# Reading an antibody interface on a UPF0033 domain-containing protein

One lysine stood out on the target, a UPF0033 domain-containing protein. It projected from a strand and met both chains of the starting antibody Fv, hydrogen bonding to the light-chain backbone while resting against a heavy-chain tyrosine.

Target sequence: MKADKKINIKGLVCPYTFVKAKLAVEDMEVGQVLEILLDYEEALRSIPKSMEDHGQKVLKVEKINDTDWILVIRKEKE

Starting antibody: VH: QVQLQESGPGLVKPSQTLSLTCSFSGFSLSNNYYQDGWIRQPSGKGLEWLAYILLDIIINYNPSLKSRLTISKDTSKNQVSLKITSVTAADTAVYFCARARDYYFVYWGQGTLVTVSS VL: DIQMTQSTSSLSASVGDRVTITCRASQRINNELAWYQQKPGKAVKLLIYYASSLQSGVPSRFSGSGSGTDYTLTISSLQQEDFATYFCQQSFSSHPTFGQGTKLEIK

All structures and outcomes here were computed by a model, and none was measured in an assay. Antibody residues are marked heavy or light, and unmarked residues belong to the target. Numbering runs sequentially along each chain. Each mutant was built from, and compared with, the best design so far, called the reference.

## 1. Heavy Y103E

With heavy Y103E applied, predicted binding was greatly reduced. This tyrosine, in the binding loop CDR-H3, had lain against K57 and L59 and hydrogen bonded to the backbone of V58. The mutant could not be placed reliably, so its contacts were unknown. Glutamate probably could not replace the ring's packing, even with a lysine nearby.

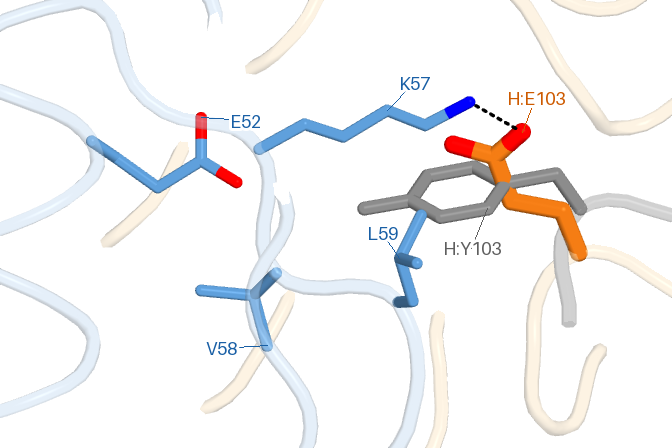
Heavy Y103E beside target K57, V58 and L59, with the old side chain gray, the new one orange and target residues blue. Here and below, any dashes link polar atoms that lie close in one sampled model; the text goes by what most predictions agree on, which may be fewer bonds.

## 2. Heavy I58V and D102N

Upon heavy I58V and D102N, the complex was predicted to form far less readily, and its geometry was uncertain. Heavy I58 in CDR-H2 had touched P48, K49 and E52, while heavy D102 in CDR-H3 had formed a salt bridge with K60. Either the shorter side chain or the lost charge could have been responsible.

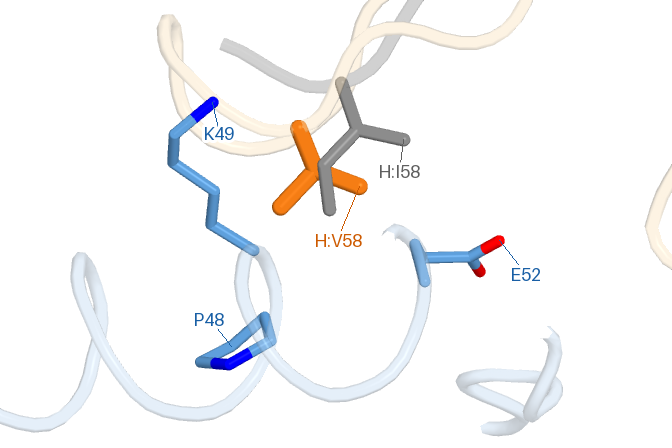
Heavy I58V beside target P48, K49 and E52.

## 3. Heavy D102L and Y103L, light S94G

For the antibody in complex with the target, heavy D102L and Y103L with light S94G was modelled as a strongly affinity-reducing combination. No dependable pose emerged. The leucines removed the charge facing K60 and the ring against K57 and L59. Light S94 had only grazed E52 and K57, though glycine might have loosened its loop, CDR-L3.

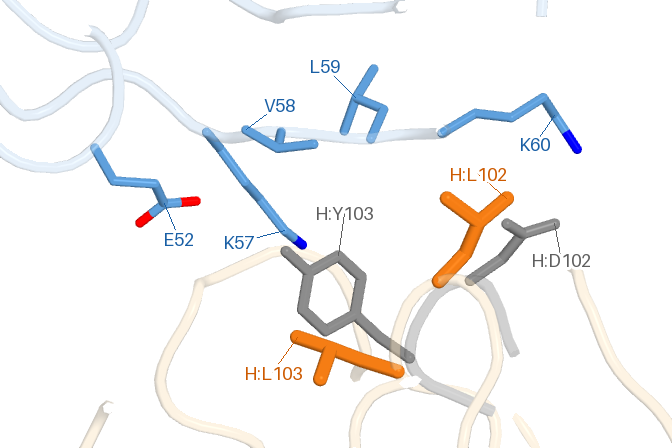
Heavy D102L and Y103L, overlaid on the reference pose, near target K57, L59 and K60.

## 4. Heavy I58D, light S91E and F92H

Given heavy I58D with light S91E and F92H, the model expected greatly diminished binding and found no clear arrangement. Aspartate put a charge where isoleucine had met P48 and the acidic E52, plausibly a poor match. Both light residues had bonded to K57 through their backbones, which new side chains might have shifted.

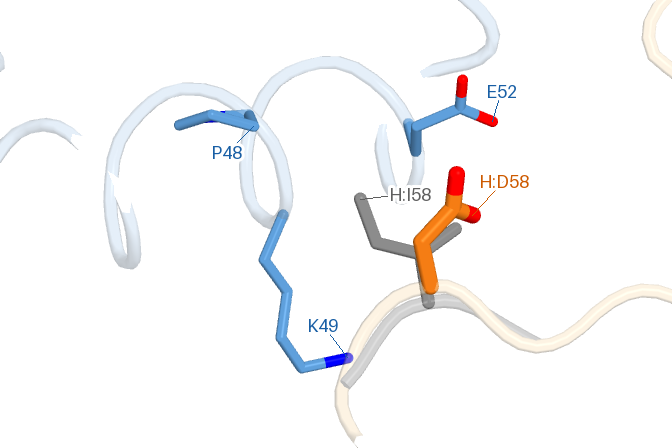
Heavy I58D, overlaid on the reference pose, near target P48, K49 and E52.

## 5. Heavy Y33D and Y103L

Bearing heavy Y33D and Y103L, the antibody was predicted to bind far less strongly. Heavy Y33 in CDR-H1 had leaned on V61, and the new contacts were unresolved. Losing the heavy Y103 ring might alone have sufficed, so this mutant said little about heavy position 33.

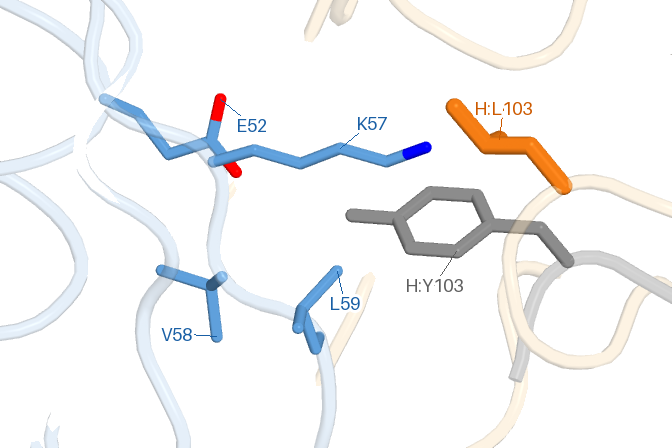
Heavy Y103L beside target K57, V58 and L59.

## 6. Heavy N31Q and I57Y, light F92W

In our computational screen, heavy N31Q and I57Y with light F92W were predicted to weaken binding. Heavy N31 had lacked a consistent partner, heavy I57 had rested on R45 and K49, and light F92 had lain against R74. The larger rings may have fitted poorly, but no trustworthy structure confirmed this.

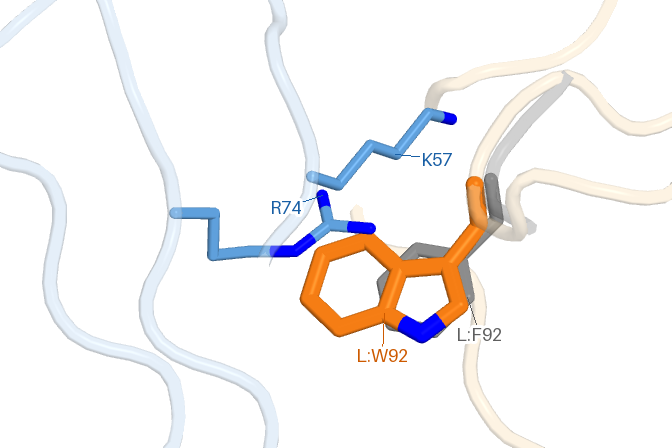
Light F92W beside target K57 and R74.

## 7. Heavy Y33K, light F92I and S93R

With heavy Y33K and light F92I and S93R applied, computed binding fell steeply, leaving the pose in doubt. The rings against V61 and R74 were gone. Light S93 had bonded to K57 through its backbone, and arginine there may have been repelled by that lysine.

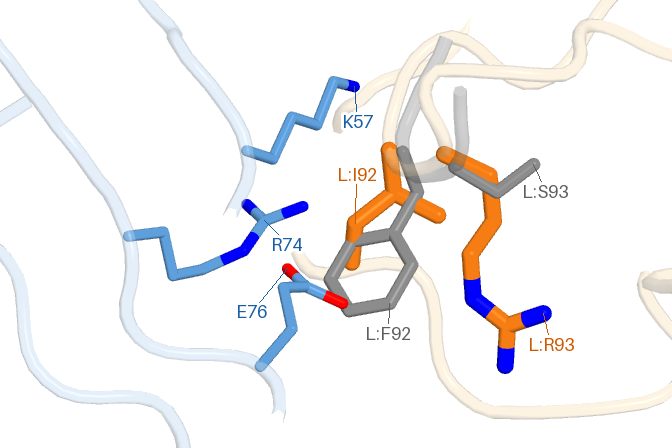
Light F92I and S93R, overlaid on the reference pose, near target K57, R74 and E76.

## 8. Heavy I58Y, light S94K

Upon heavy I58Y and light S94K, the complex was expected to form much less readily. Tyrosine might have crowded the helix at P48, K49 and E52, while the new lysine brought positive charge near K57 as well as E52. Without a reliable pose, both explanations remained guesses.

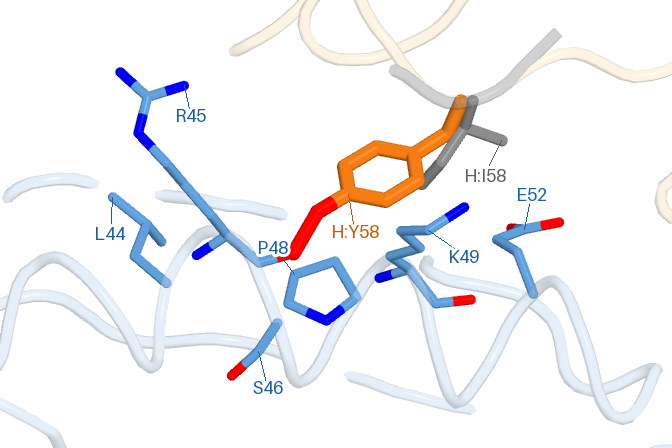
Heavy I58Y beside target R45, P48, K49 and E52.

## 9. Heavy D102N and Y103L, light F92R

For this complex, heavy D102N and Y103L with light F92R was a change that sharply reduced predicted affinity. Its contacts could not be assigned. It removed the acidic partner of K60 and the ring against L59, and set an arginine beside R74, where repulsion was plausible.

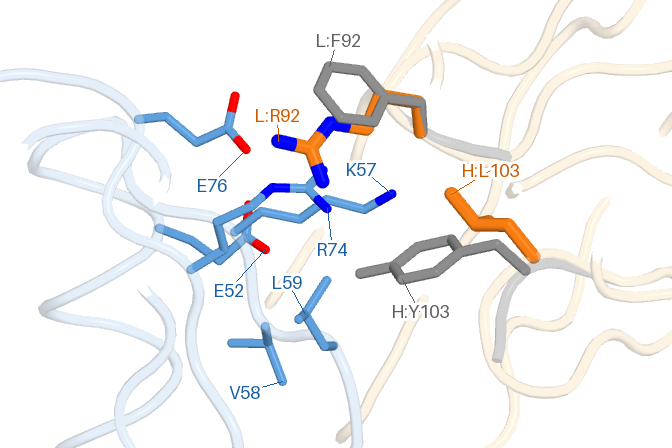
Light F92R and heavy Y103L, overlaid on the reference pose, near target K57, L59 and R74.

## 10. Heavy I57E and Y103E

Given heavy I57E and Y103E, the model expected much poorer binding and settled on no pose. Glutamate at heavy position 57 could in principle have paired with R45 or K49, but it did not rescue heavy Y103E, which had already been costly alone.

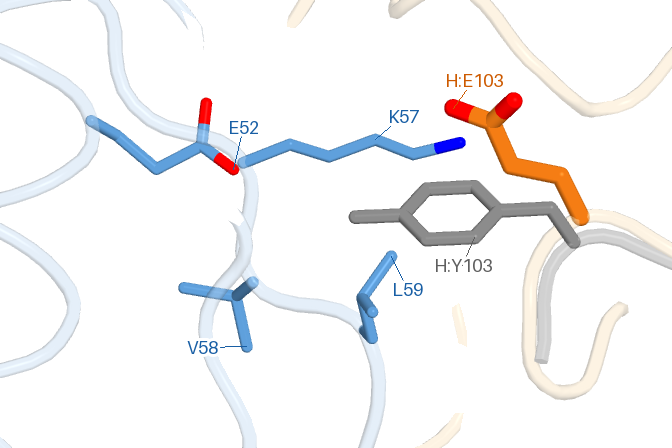
Heavy Y103E, overlaid on the reference pose, near target K57, V58 and L59.

## 11. Heavy Y103W

Bearing heavy Y103W, the antibody bound far less strongly in the model and could not be positioned with confidence. Tryptophan kept an aromatic surface but changed its size and polar group. The site along K57, V58 and L59 therefore seemed to need tyrosine's particular shape or hydrogen bonding.

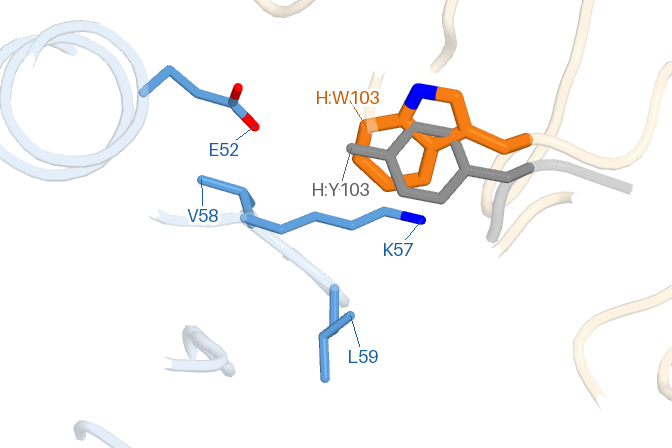
Heavy Y103W beside target K57, V58 and L59.

## 12. Light S91D and F92N

In our screen, light S91D and F92N were predicted to weaken binding severely, with no clear bound structure. An acid near K57 might look attractive, but these residues had held that lysine through their backbones. Disturbing the loop or losing the ring against R74 probably outweighed any attraction.

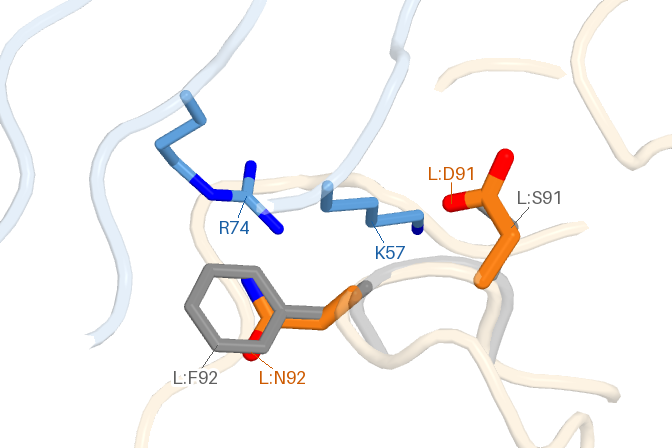
Light S91D and F92N, overlaid on the reference pose, near target K57 and R74.

## 13. Heavy Y33E

With heavy Y33E applied, predicted binding was greatly enhanced. Tyrosine had only touched V61. Glutamate kept that contact, reached E62 and hydrogen bonded to the backbone of K63, consistent with a carboxylate's ability to accept bonds from backbone amides.

Elsewhere, heavy N32 gained a hydrogen bond to R45 and contact with W69, and heavy D56 formed a salt bridge with R45. Replacing the bulky ring may have let both loops settle closer. This mutant replaced the starting antibody as the reference.

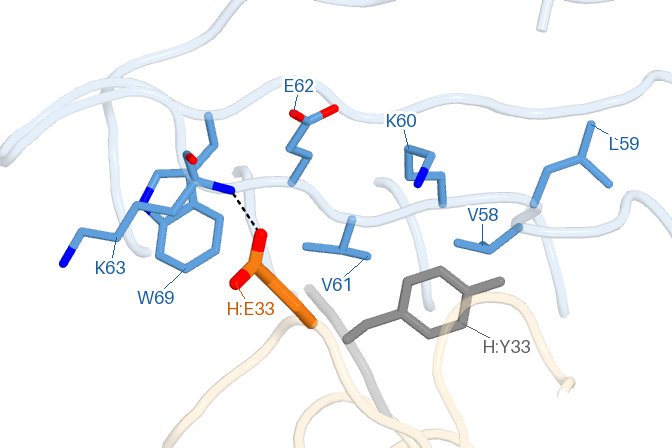
Heavy Y33E beside target V61, E62, K63 and W69.

## 14. Light E32R

Upon light E32R, the complex was predicted to form far less readily, and no credible pose remained. Light E32 in CDR-L1 had formed a salt bridge with R74. Reversing its charge presumably turned attraction into repulsion.

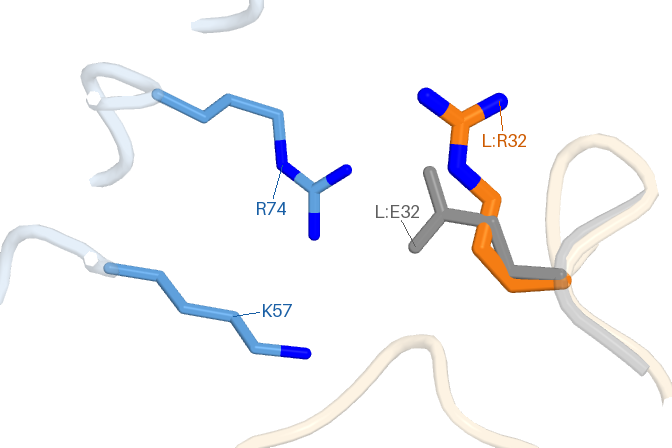
Light E32R, overlaid on the reference pose, near target K57 and R74.

## 15. Heavy L54I and I57E, light E32D

For this complex, heavy L54I and I57E with light E32D was computed to be strongly affinity-reducing, and its geometry was unresolved. Isoleucine altered the branching against V58, glutamate replaced a nonpolar contact with R45 and K49, and aspartate shortened the reach toward R74. Any of these could have mattered, including the conservative swaps.

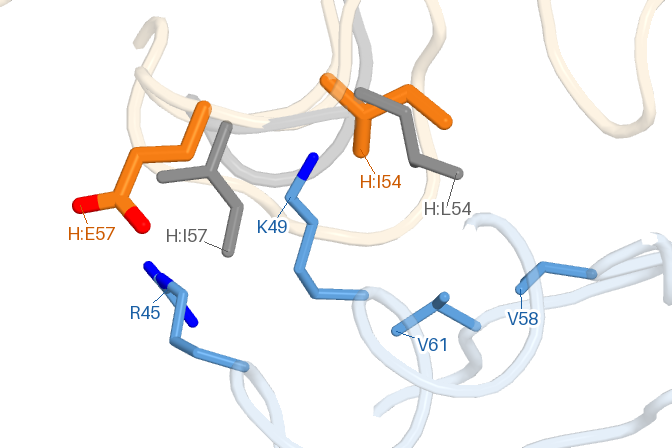
Heavy L54I and I57E, overlaid on the reference pose, near target R45, K49, V58 and V61.

## 16. Heavy L54F and N60K

Bearing heavy L54F and N60K, the antibody was predicted to bind more strongly. In CDR-H2, leucine had touched V58, whereas phenylalanine spanned V58 and V61. Asparagine had scarcely reached E52, whereas lysine formed a salt bridge with it. Wider nonpolar coverage and charge pairing both plausibly helped, though their shares could not be separated. Both mutations joined heavy Y33E in the reference.

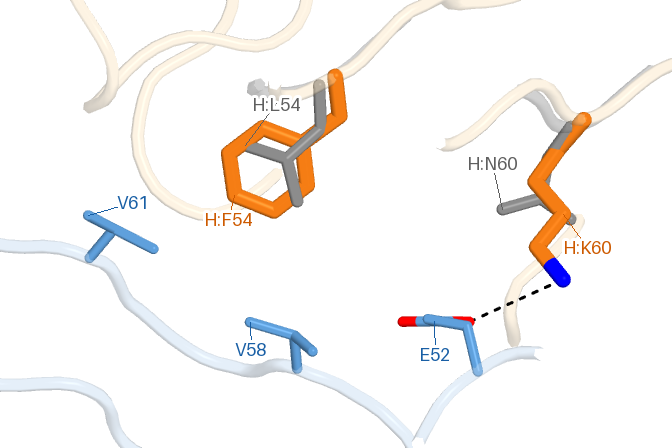
Heavy L54F and N60K beside target E52, V58 and V61.

## 17. Heavy I57V and I58L, light F92Y

In our computational screen, heavy I57V and I58L with light F92Y were predicted to strengthen binding. Heavy V57 still rested on R45 and K49, while heavy L58 kept P48 and E52 and exchanged K49 for V58. Light Y92 preserved the backbone bonds to K57 and R74 and the packing against R74. Heavy N32 also gained a hydrogen bond to E41. A subtly better fit seemed likely, but no single mutation could be credited. All were carried forward.

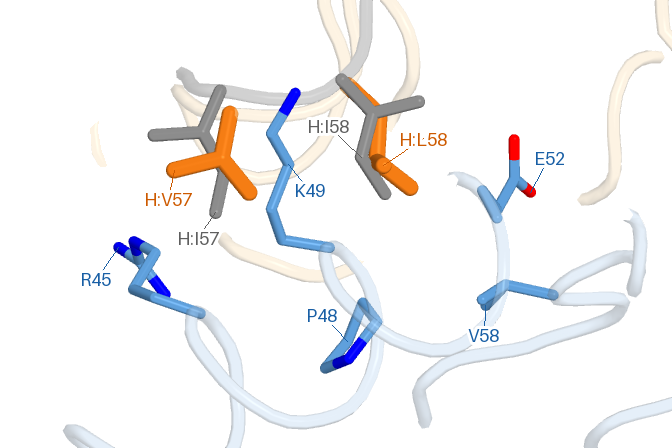
Heavy I57V and I58L beside target R45, P48, K49, E52 and V58.

## What the predictions favored

Mutant 17 was the best design, with far stronger predicted binding than the start and a confidently modelled interface. It carried heavy Y33E, L54F, I57V, I58L and N60K, and light F92Y.

Final antibody: VH: QVQLQESGPGLVKPSQTLSLTCSFSGFSLSNNEYQDGWIRQPSGKGLEWLAYIFLDVLIKYNPSLKSRLTISKDTSKNQVSLKITSVTAADTAVYFCARARDYYFVYWGQGTLVTVSS VL: DIQMTQSTSSLSASVGDRVTITCRASQRINNELAWYQQKPGKAVKLLIYYASSLQSGVPSRFSGSGSGTDYTLTISSLQQEDFATYFCQQSYSSHPTFGQGTKLEIK

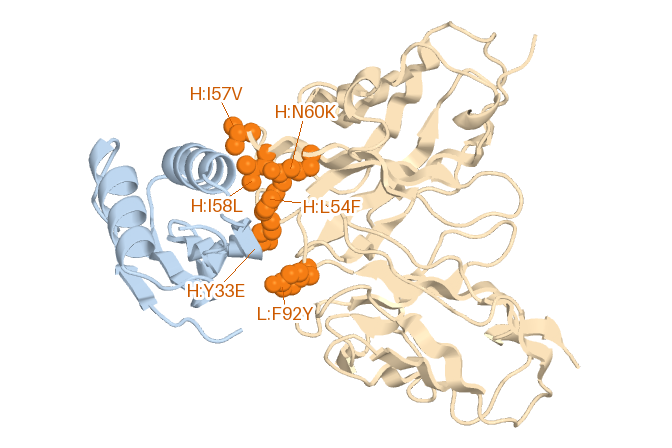
The final complex, with the target pale blue, the antibody pale orange and side chains that differ from the start as orange spheres.

Along the target strand from K57 to K63, the predictions favored tyrosine at heavy 103 and glutamate at heavy 33, each bonding to the target backbone and each supported by single mutations. Phenylalanine at heavy 54 covered V58 and V61. Against the helix, the favored design used aliphatic residues at heavy 55, 57 and 58, with heavy N32 hydrogen bonding to E41 and R45.

Favored charges had specific partners: heavy D56 with R45, heavy K60 with E52, heavy D102 with target K60, and light E32 with R74. The backbone of light 91 to 93 held K57, and phenylalanine or tyrosine at light 92 lay against R74.

The predictions argued most directly against glutamate or tryptophan at heavy 103 and arginine at light 32. Combined mutants cautioned, less conclusively, against neutralizing heavy D102, putting acids or tyrosine at heavy 57 and 58, and adding charges to CDR-L3. Although the site was rich in lysine and arginine, the model favored keeping the close packing and placing charges only where they could reach a partner.